Side-chain substitutions in a minibinder against a bacterial DUF4198 domain-containing protein

The target was a bacterial DUF4198 domain-containing protein.

Target sequence: MKRTWIGLLAALPFSAIAHHGWSEYDTTRALTLTGTVAESGWEHPHGFVKLETPGKTWIVVLAPPSRMENRGLQKAAIASGMTATVEGFPNRGKPEEMRAERITVGGKTTELR

Starting binder sequence: QNKAVQKMTRFFIKLMRRVAKKRLPSSAALRMFKRRVAKYSKEDLRSYLNTLKTIEKQLESENTDDAKKYVKLIKQFIREVEKEIKKKKKQ

A model of the two together, with the target as the first chain:
Amino acid sequence: MKRTWIGLLAALPFSAIAHHGWSEYDTTRALTLTGTVAESGWEHPHGFVKLETPGKTWIVVLAPPSRMENRGLQKAAIASGMTATVEGFPNRGKPEEMRAERITVGGKTTELR
Amino acid sequence: QNKAVQKMTRFFIKLMRRVAKKRLPSSAALRMFKRRVAKYSKEDLRSYLNTLKTIEKQLESENTDDAKKYVKLIKQFIREVEKEIKKKKKQ
Repeated sequence: MKRTWIGLLAALPFSAIAHHGWSEYDTTRALTLTGTVAESGWEHPHGFVKLETPGKTWIVVLAPPSRMENRGLQKAAIASGMTATVEGFPNRGKPEEMRAERITVGGKTTELR
Repeated sequence: QNKAVQKMTRFFIKLMRRVAKKRLPSSAALRMFKRRVAKYSKEDLRSYLNTLKTIEKQLESENTDDAKKYVKLIKQFIREVEKEIKKKKKQ
């Protein structure tokens, strides 16, 4: 039987990709970045912010919107113009990218992991 | 979020980037920054000082020639904020 069910099982690589999402980040080099949100995304599988810092603009990978909402972070909190602090790890192969374990806006810290 | 922190942080980053791109002398950036912070309340400047100190720590950890230059400048900005806080009376 050759059903499209095999195509749906290919979605398991998405779960494996999410599992491997942290493997491309250098967890021996913790980063703390503070800057201004230039742009943000509230989307699956991960939200993001483009964070303007003194030296460069970082692409910061966040959590899925549902996890962020469940933990008290709303879309408006990462709107353009907001000041944010993120803590996480840089991508080994993409020097302008990091993935955040937590984000702080307005003195409120949200765990993302 | 405090709007003053948002405005001052965006302004600070703009100045730092202009200095890094050699579009603004660091002395001019400091003069512009000093004039801007004088317009803010003591409470707003205290909140902003925390933001600047976080950025300073990040820059100090980078340990590059460019980061060292930025550390010298941000320390001057921090001193100006501290001076302005001391000058302001409690409202």

All structures and binding effects described here were predicted by a model, and experiments might show something different.

The first mutant of the binder carried methionine in place of Gln1, valine in place of Arg10 and tyrosine in place of Gln58. It greatly underperformed the starting design in silico. Gln1 had hydrogen-bonded to the backbone of target Thr83, which a methionine side chain cannot readily do, and Gln58 had rested against target Thr32 and Leu33. No reliable complex was predicted, so the responsible substitution could not be identified.

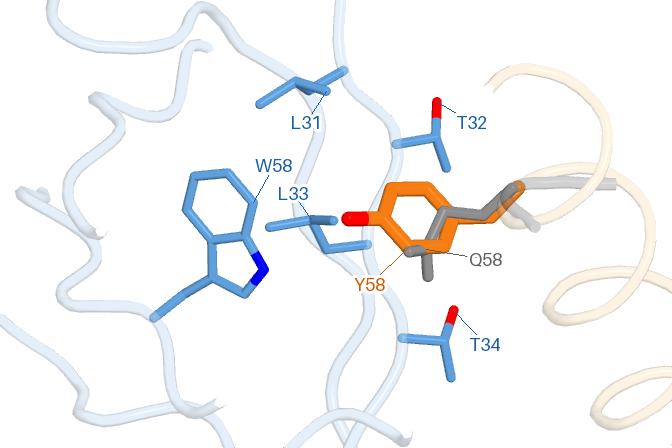
Tyrosine in place of Gln58, overlaid on the earlier pose near target Thr32 and Leu33, with the old side chain gray, the new one orange and target residues blue. Each close-up shows one of several predicted models, with close polar atoms joined by dashes; a bond that most other predictions lack is treated as absent in the text.

With phenylalanine in place of Met16, asparagine in place of Arg17 and tryptophan in place of Gln58, the second mutant underperformed the starting design. Phe16 still lay against target Pro54. The shorter Asn17 bonded to the backbone of target Thr53 and Gly55, but lacked arginine's hydrogen bonds to Lys56 and Thr57. Trp58 gave up target Leu33, and binder Val5 lost target Thr83, so several losses may have added up.

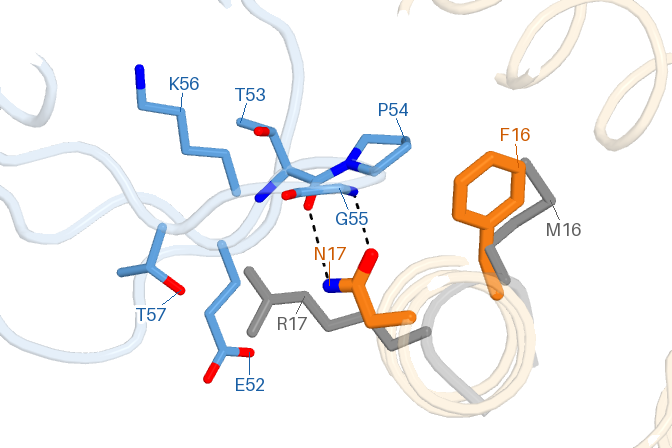
Asparagine in place of Arg17 and phenylalanine in place of Met16, beside target Glu52 through Thr57.

Tyrosine in place of Gln6, together with histidine in place of Thr9, underperformed by a wide margin. In the binder's first helix, Gln6 had packed against target Gly81 and Met82, while Thr9 only grazed Gly35, Thr36 and Thr83. The two rings may have been too bulky to fit there, although the model offered no dependable arrangement in which to check this.

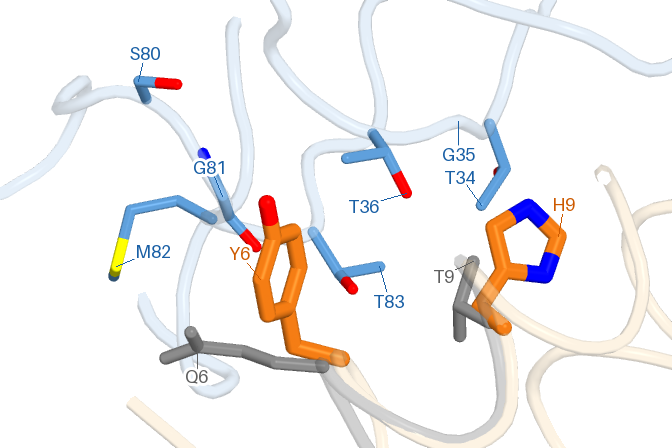
Tyrosine in place of Gln6 and histidine in place of Thr9, overlaid on the earlier pose near target Gly35, Gly81, Met82 and Thr83.

The next mutant had lysine in place of Ile13 and leucine in place of Met16, and it severely underperformed in silico. Ile13 had covered target Gly35, Glu52 and Thr53, with Met16 alongside on Pro54. Glycine leaves a strand's backbone exposed for a nonpolar side chain to lie against. Putting a charge there may explain why the binder could no longer be placed with confidence.

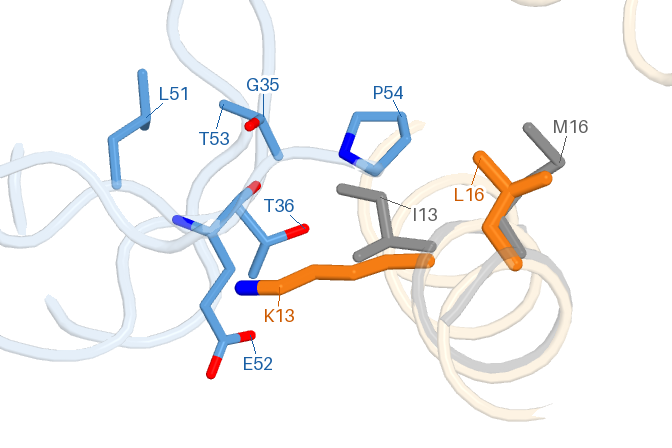
Lysine in place of Ile13 and leucine in place of Met16, overlaid on the earlier pose near target Gly35, Glu52, Thr53 and Pro54.

Leucine in place of Ile13 and isoleucine in place of Thr54 also greatly underperformed the starting design, leaving the binding mode unresolved. Leucine is about as hydrophobic as isoleucine but branches farther from the backbone, so shape may matter over target Gly35. Alternatively, enlarging binder Thr54, which had lightly touched target Thr32, Thr34 and Thr85, may have disturbed the seating of the third helix.

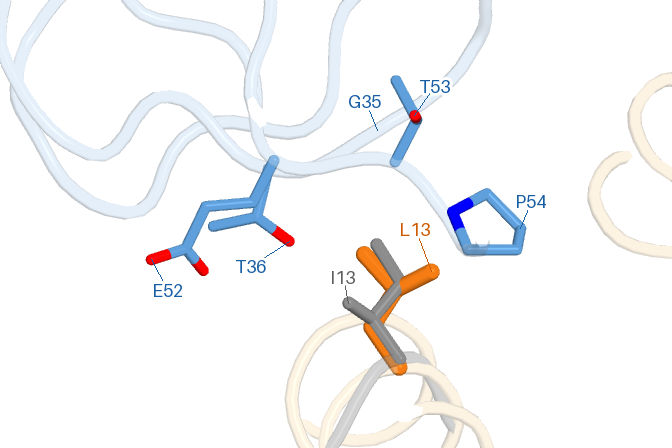
Leucine in place of Ile13, with target Gly35, Glu52, Thr53 and Pro54.

A mutant with lysine in place of Arg17 and phenylalanine in place of Gln58 underperformed in silico. Lysine kept the positive charge but made none of arginine's hydrogen bonds to the backbone of target Thr53 and Lys56 or to Thr57. This suggested that the site needed the several donors of a guanidinium group. Phe58 packed against target Leu31 and Leu33, and binder Thr54 settled on target Thr34, but these contacts evidently did not compensate.

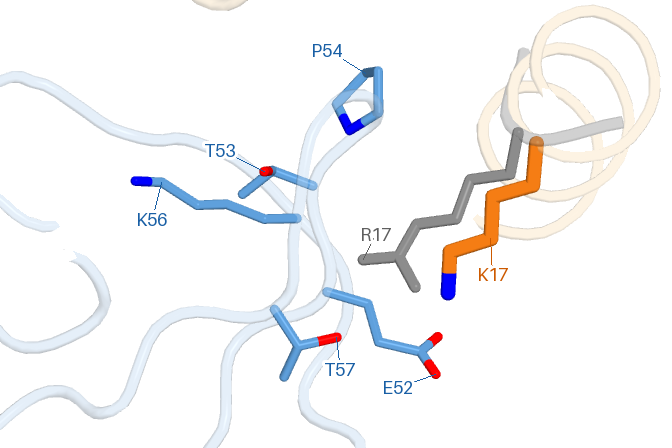
Lysine in place of Arg17, with target Thr53, Lys56 and Thr57.

Asparagine in place of Gln6 and tyrosine in place of Phe12 performed about as well as the starting design. Asn6 kept contact with target Met82 and hydrogen-bonded to both the backbone and side chain of Thr83, while Tyr12 packed against target Pro54. Binder Gln1, however, lost its hold on target Thr83 and Gly106. Gains and losses may have cancelled, and the mutant was not carried forward.

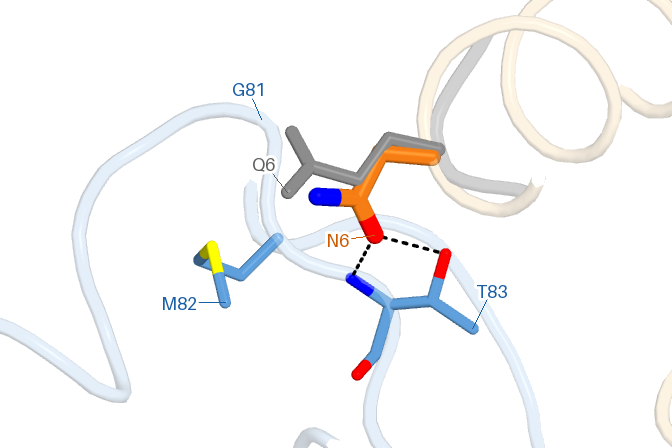
Asparagine in place of Gln6, with target Gly81, Met82 and Thr83.

Histidine in place of Phe12, threonine in place of Ile13 and glutamate in place of Met16 produced a mutant that underperformed badly. No credible complex emerged. All three substitutions made the surface facing target Gly35 and Pro54 more polar, and a proline ring offers nothing to repay the cost of stripping water from a carboxylate. Loss of hydrophobic packing was therefore a plausible cause.

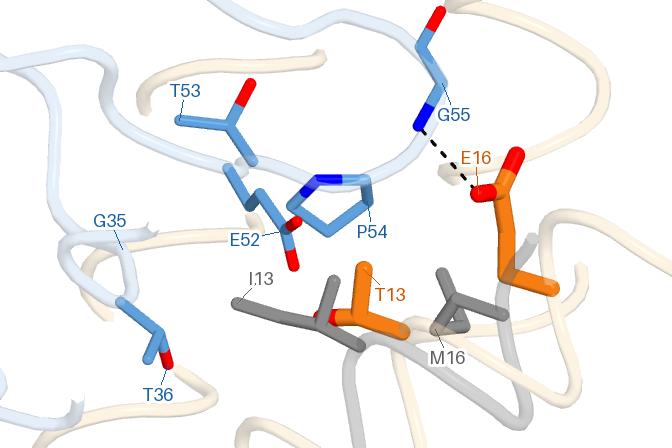
Threonine in place of Ile13 and glutamate in place of Met16, near target Gly35, Thr53 and Pro54.

When histidine in place of Thr9 was paired with serine in place of Gln58, the mutant greatly underperformed in silico. Its position on the target was uncertain, so the fate of Gln58's packing against target Thr32 and Leu33 was unknown. Both mutants containing His9 had now fared poorly, hinting at limited room beside target Gly35, Thr36 and Thr83.

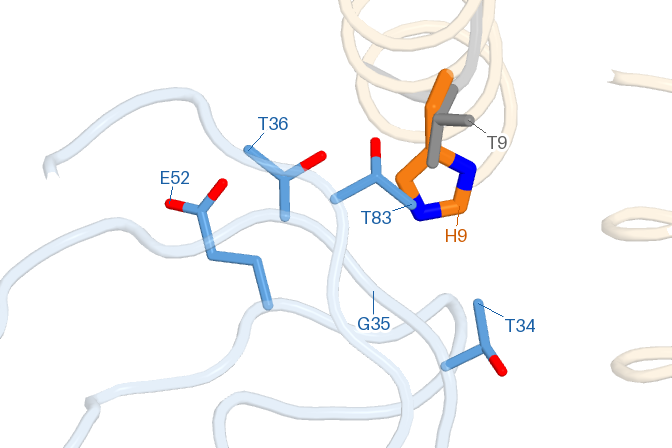
Histidine in place of Thr9, overlaid on the earlier pose near target Gly35, Thr36 and Thr83.

Serine in place of Thr9 with leucine in place of Arg17 underperformed the starting design by a large margin and gave no trustworthy binding geometry. Serine removed only a methyl group from a lightly engaged residue. Leucine removed every side-chain donor that had reached target Thr53, Lys56 and Thr57, making it the likelier cause.

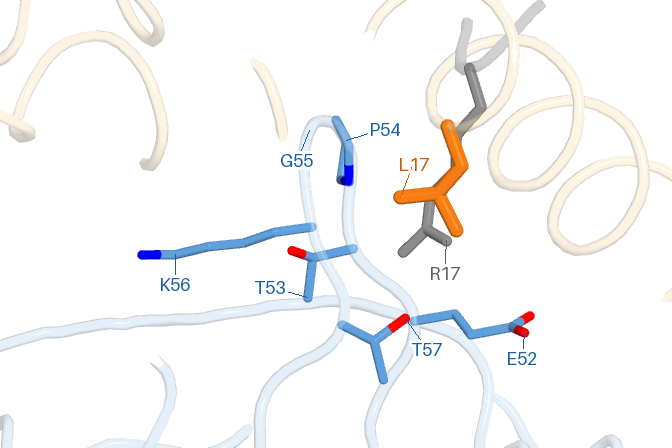
Leucine in place of Arg17, beside target Glu52 through Thr57.

Another mutant combined serine in place of Gln1 with valine in place of Ile13. It strongly underperformed in silico, and the model could not settle on a complex. Both side chains were shorter than before. Serine might have fallen short of target Met82, Thr83 and Gly106, and valine might have left a gap over target Gly35.

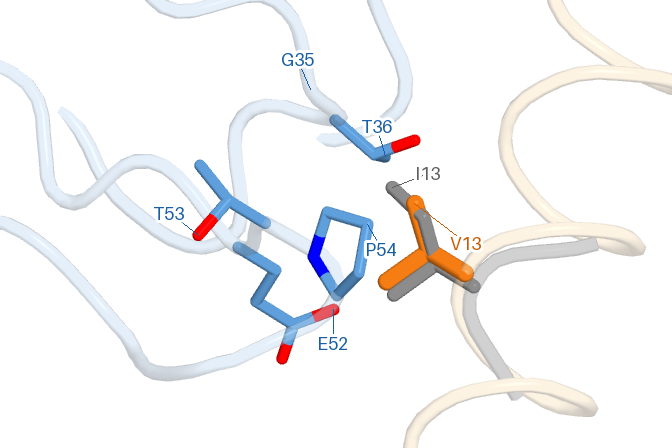
Valine in place of Ile13, with target Gly35, Glu52, Thr53 and Pro54.

Valine in place of Ile13, lysine in place of Met16 and aspartate in place of Arg17 likewise underperformed severely. Although no reliable structure was available, the chemistry suggested reasons. Lysine brought a charge to the nonpolar contact with target Pro54, and aspartate exchanged a long hydrogen-bond donor for a short, negative acceptor near target Glu52.

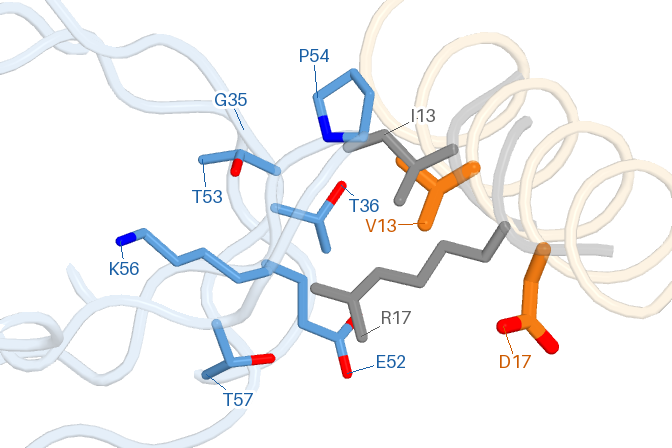
Valine in place of Ile13 and aspartate in place of Arg17, overlaid on the earlier pose near target Gly35, Glu52, Lys56 and Thr57.

With alanine in place of Gln1 and serine in place of Thr54, performance in silico was essentially unchanged. Ala1 touched only target Met82, and binder Val5 lost target Thr83. In return, binder Ser54 hydrogen-bonded to target Thr34, and binder Arg10 to the backbone of target Gly81. Gln1 thus appeared replaceable, which cast more suspicion on Val13 in its earlier pairing with Ser1. The starting design remained the best design so far.

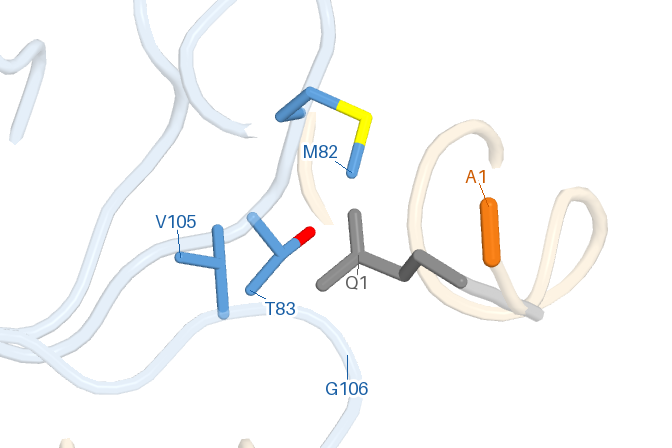
Alanine in place of Gln1, with target Met82, Thr83, Val105 and Gly106.

Isoleucine in place of Val5 and phenylalanine in place of Ile55 underperformed. Phe55 kept the contacts with target Thr34 and Pro54, and binder Phe12 also reached Pro54, but Ile5 had no lasting contact. Binder Gln6 came away from target Gly81 and Met82, and Arg17 lost its bond to the backbone of target Lys56. The added bulk may have shifted the first helix.

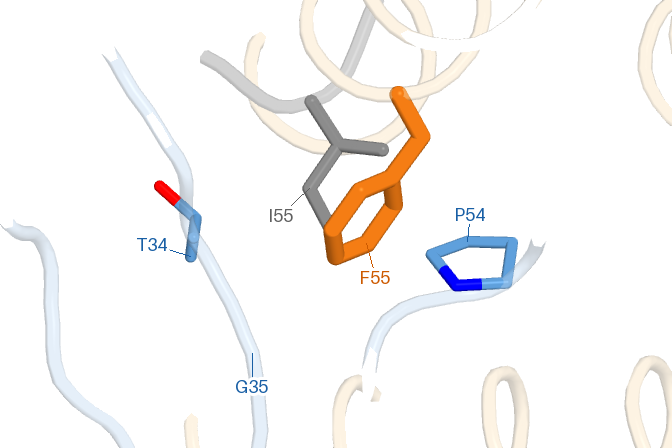
Phenylalanine in place of Ile55, with target Thr34, Gly35 and Pro54.

Methionine in place of Ile55 and serine in place of Gln58 greatly outperformed the starting design in silico. Met55 still packed against target Thr34 and Pro54, while Ser58 kept target Thr32 and Leu33 and added a hydrogen bond to Thr34. Farther along the binder, Leu59 met target Pro54, Ser61 bonded to the backbone of target Thr32, and Glu62 touched target Leu33. A flexible methionine and a small serine may together have let the third helix lie closer to the target strand. Ser58 had also appeared in a poor mutant with His9, so it did not guarantee a gain. Both substitutions were carried forward in the new best design so far.

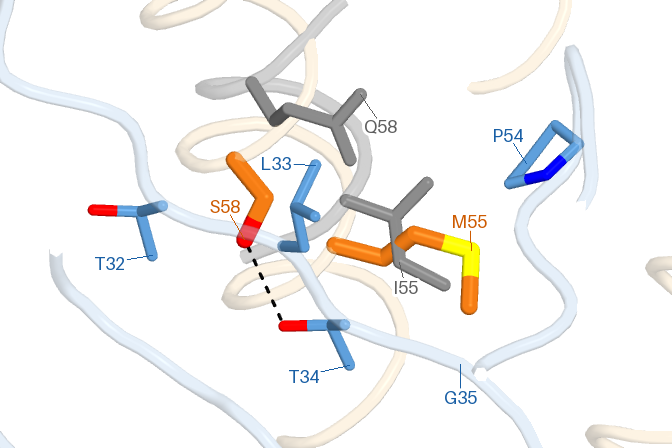
Serine in place of Gln58 and methionine in place of Ile55, with target Thr32, Leu33, Thr34 and Pro54.

On this background, lysine in place of Gln6, threonine in place of Arg10 and tyrosine in place of Ile13 greatly underperformed the best design so far, with no convincing complex. Arg10 had been marginal, whereas Gln6 had packed against target Gly81 and Met82, and Ile13 against Gly35, Glu52, Thr53 and Pro54. A tyrosine ring may have overfilled the isoleucine's site.

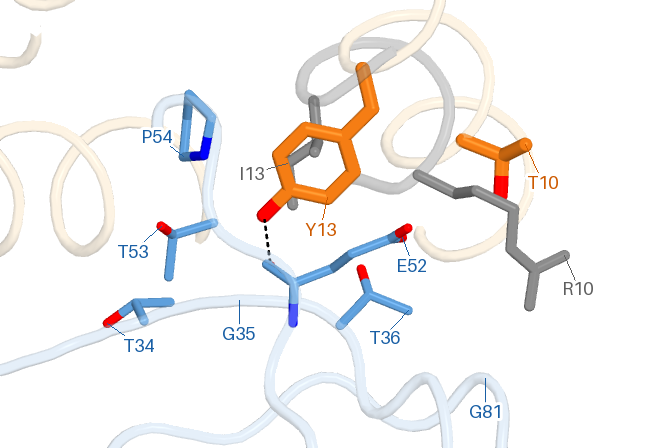
Tyrosine in place of Ile13 and threonine in place of Arg10, near target Gly35, Thr36, Pro54 and Gly81.

A mutant bearing asparagine in place of Gln6, methionine in place of Tyr40 and glutamine in place of Glu62 outperformed the best design so far in silico. Asn6 again bonded to the backbone and side chain of target Thr83 as binder Gln1 let go of it, and binder Arg10 now packed against target Thr36. Gln62 kept target Leu31 but lost Leu33, and binder Leu59 left target Pro54. Loop position 40 made no stable contact before or after. Because Asn6 had earlier been part of a neutral mutant, the contacts did not fully explain the gain. All three substitutions were kept.

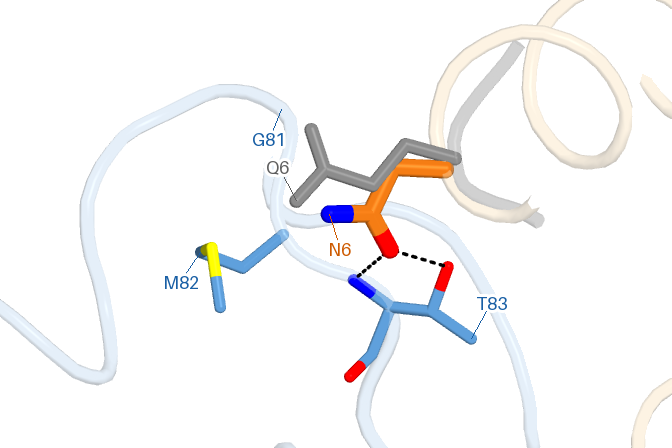
Asparagine in place of Gln6, beside target Gly81, Met82 and Thr83.

Isoleucine in place of Thr51, aspartate in place of Leu59 and asparagine in place of Tyr70 underperformed this new best design so far. Tyr70, in the binder's fourth helix, had covered target Pro54 and Gly55, which the smaller asparagine only brushed, and Asp59 brought a charge near the same proline. These changes probably outweighed the new contacts that binder Ile51 and Thr9 made with target Thr83.

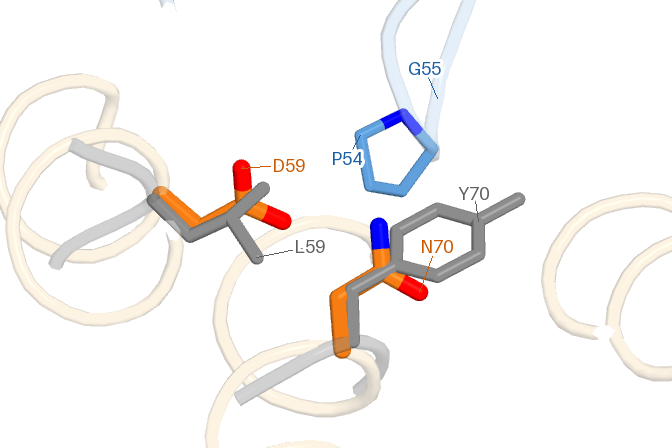
Asparagine in place of Tyr70 and aspartate in place of Leu59, with target Pro54 and Gly55.

With leucine in place of Arg17, glutamine in place of Met55 and methionine in place of Ser58, the next mutant greatly underperformed in silico and could not be positioned reliably. Leucine could not supply arginine's hydrogen bonds, glutamine put a polar amide where methionine had met target Pro54, and Met58 lacked the hydroxyl that had bonded to target Thr34. Any of these could have contributed.

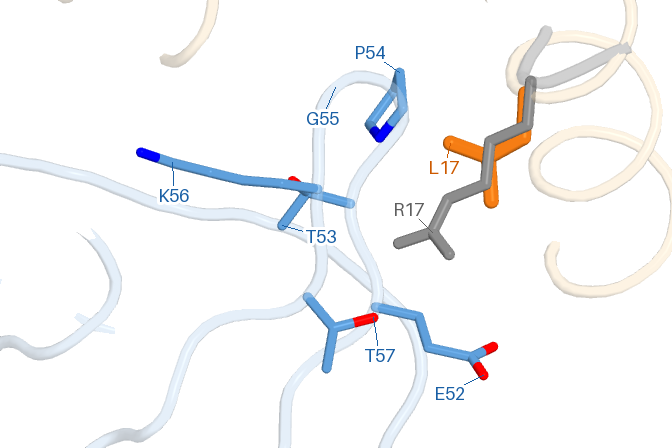
Leucine in place of Arg17, overlaid on the earlier pose beside target Glu52 through Thr57.

The best design overall therefore carried asparagine in place of Gln6, methionine in place of Tyr40, methionine in place of Ile55, serine in place of Gln58 and glutamine in place of Glu62. It greatly outperformed the starting design in silico, and its interface was predicted with confidence.

Final binder sequence: QNKAVNKMTRFFIKLMRRVAKKRLPSSAALRMFKRRVAKMSKEDLRSYLNTLKTMEKSLESQNTDDAKKYVKLIKQFIREVEKEIKKKKKQ

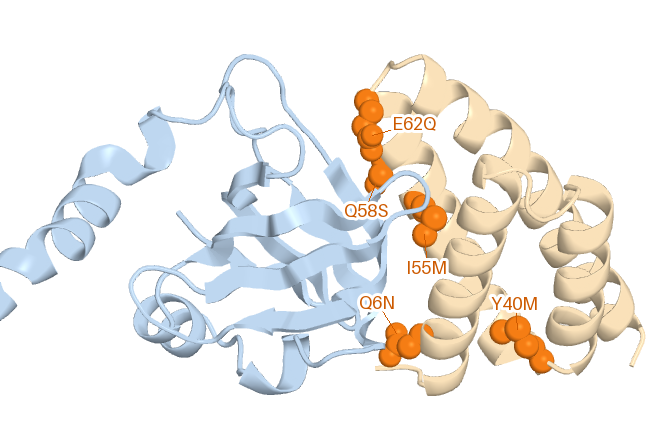
The final complex, with the target pale blue, the binder pale orange and the side chains that differ from the start as orange spheres.

Since every mutant combined substitutions, the preferences at single positions remained inferences. In the binder's first helix, the predictions favored isoleucine at position 13, over target Gly35 and Glu52 through Pro54, and arginine at 17, donating hydrogen bonds to target Thr53, Lys56 and Thr57. Every mutant that altered either one underperformed, even when the replacement was conservative. They also favored nonpolar or aromatic cover for target Pro54, supplied by binder Met16, Met55 and Tyr70, and short hydrogen-bonding side chains facing the target's threonines, with Ser58 at Thr34 and, less certainly, Asn6 at Thr83. The predictions argued against charged or small polar side chains in the cover around Pro54, rings at binder positions 6, 9 and 55, and aromatic or long nonpolar side chains at position 58.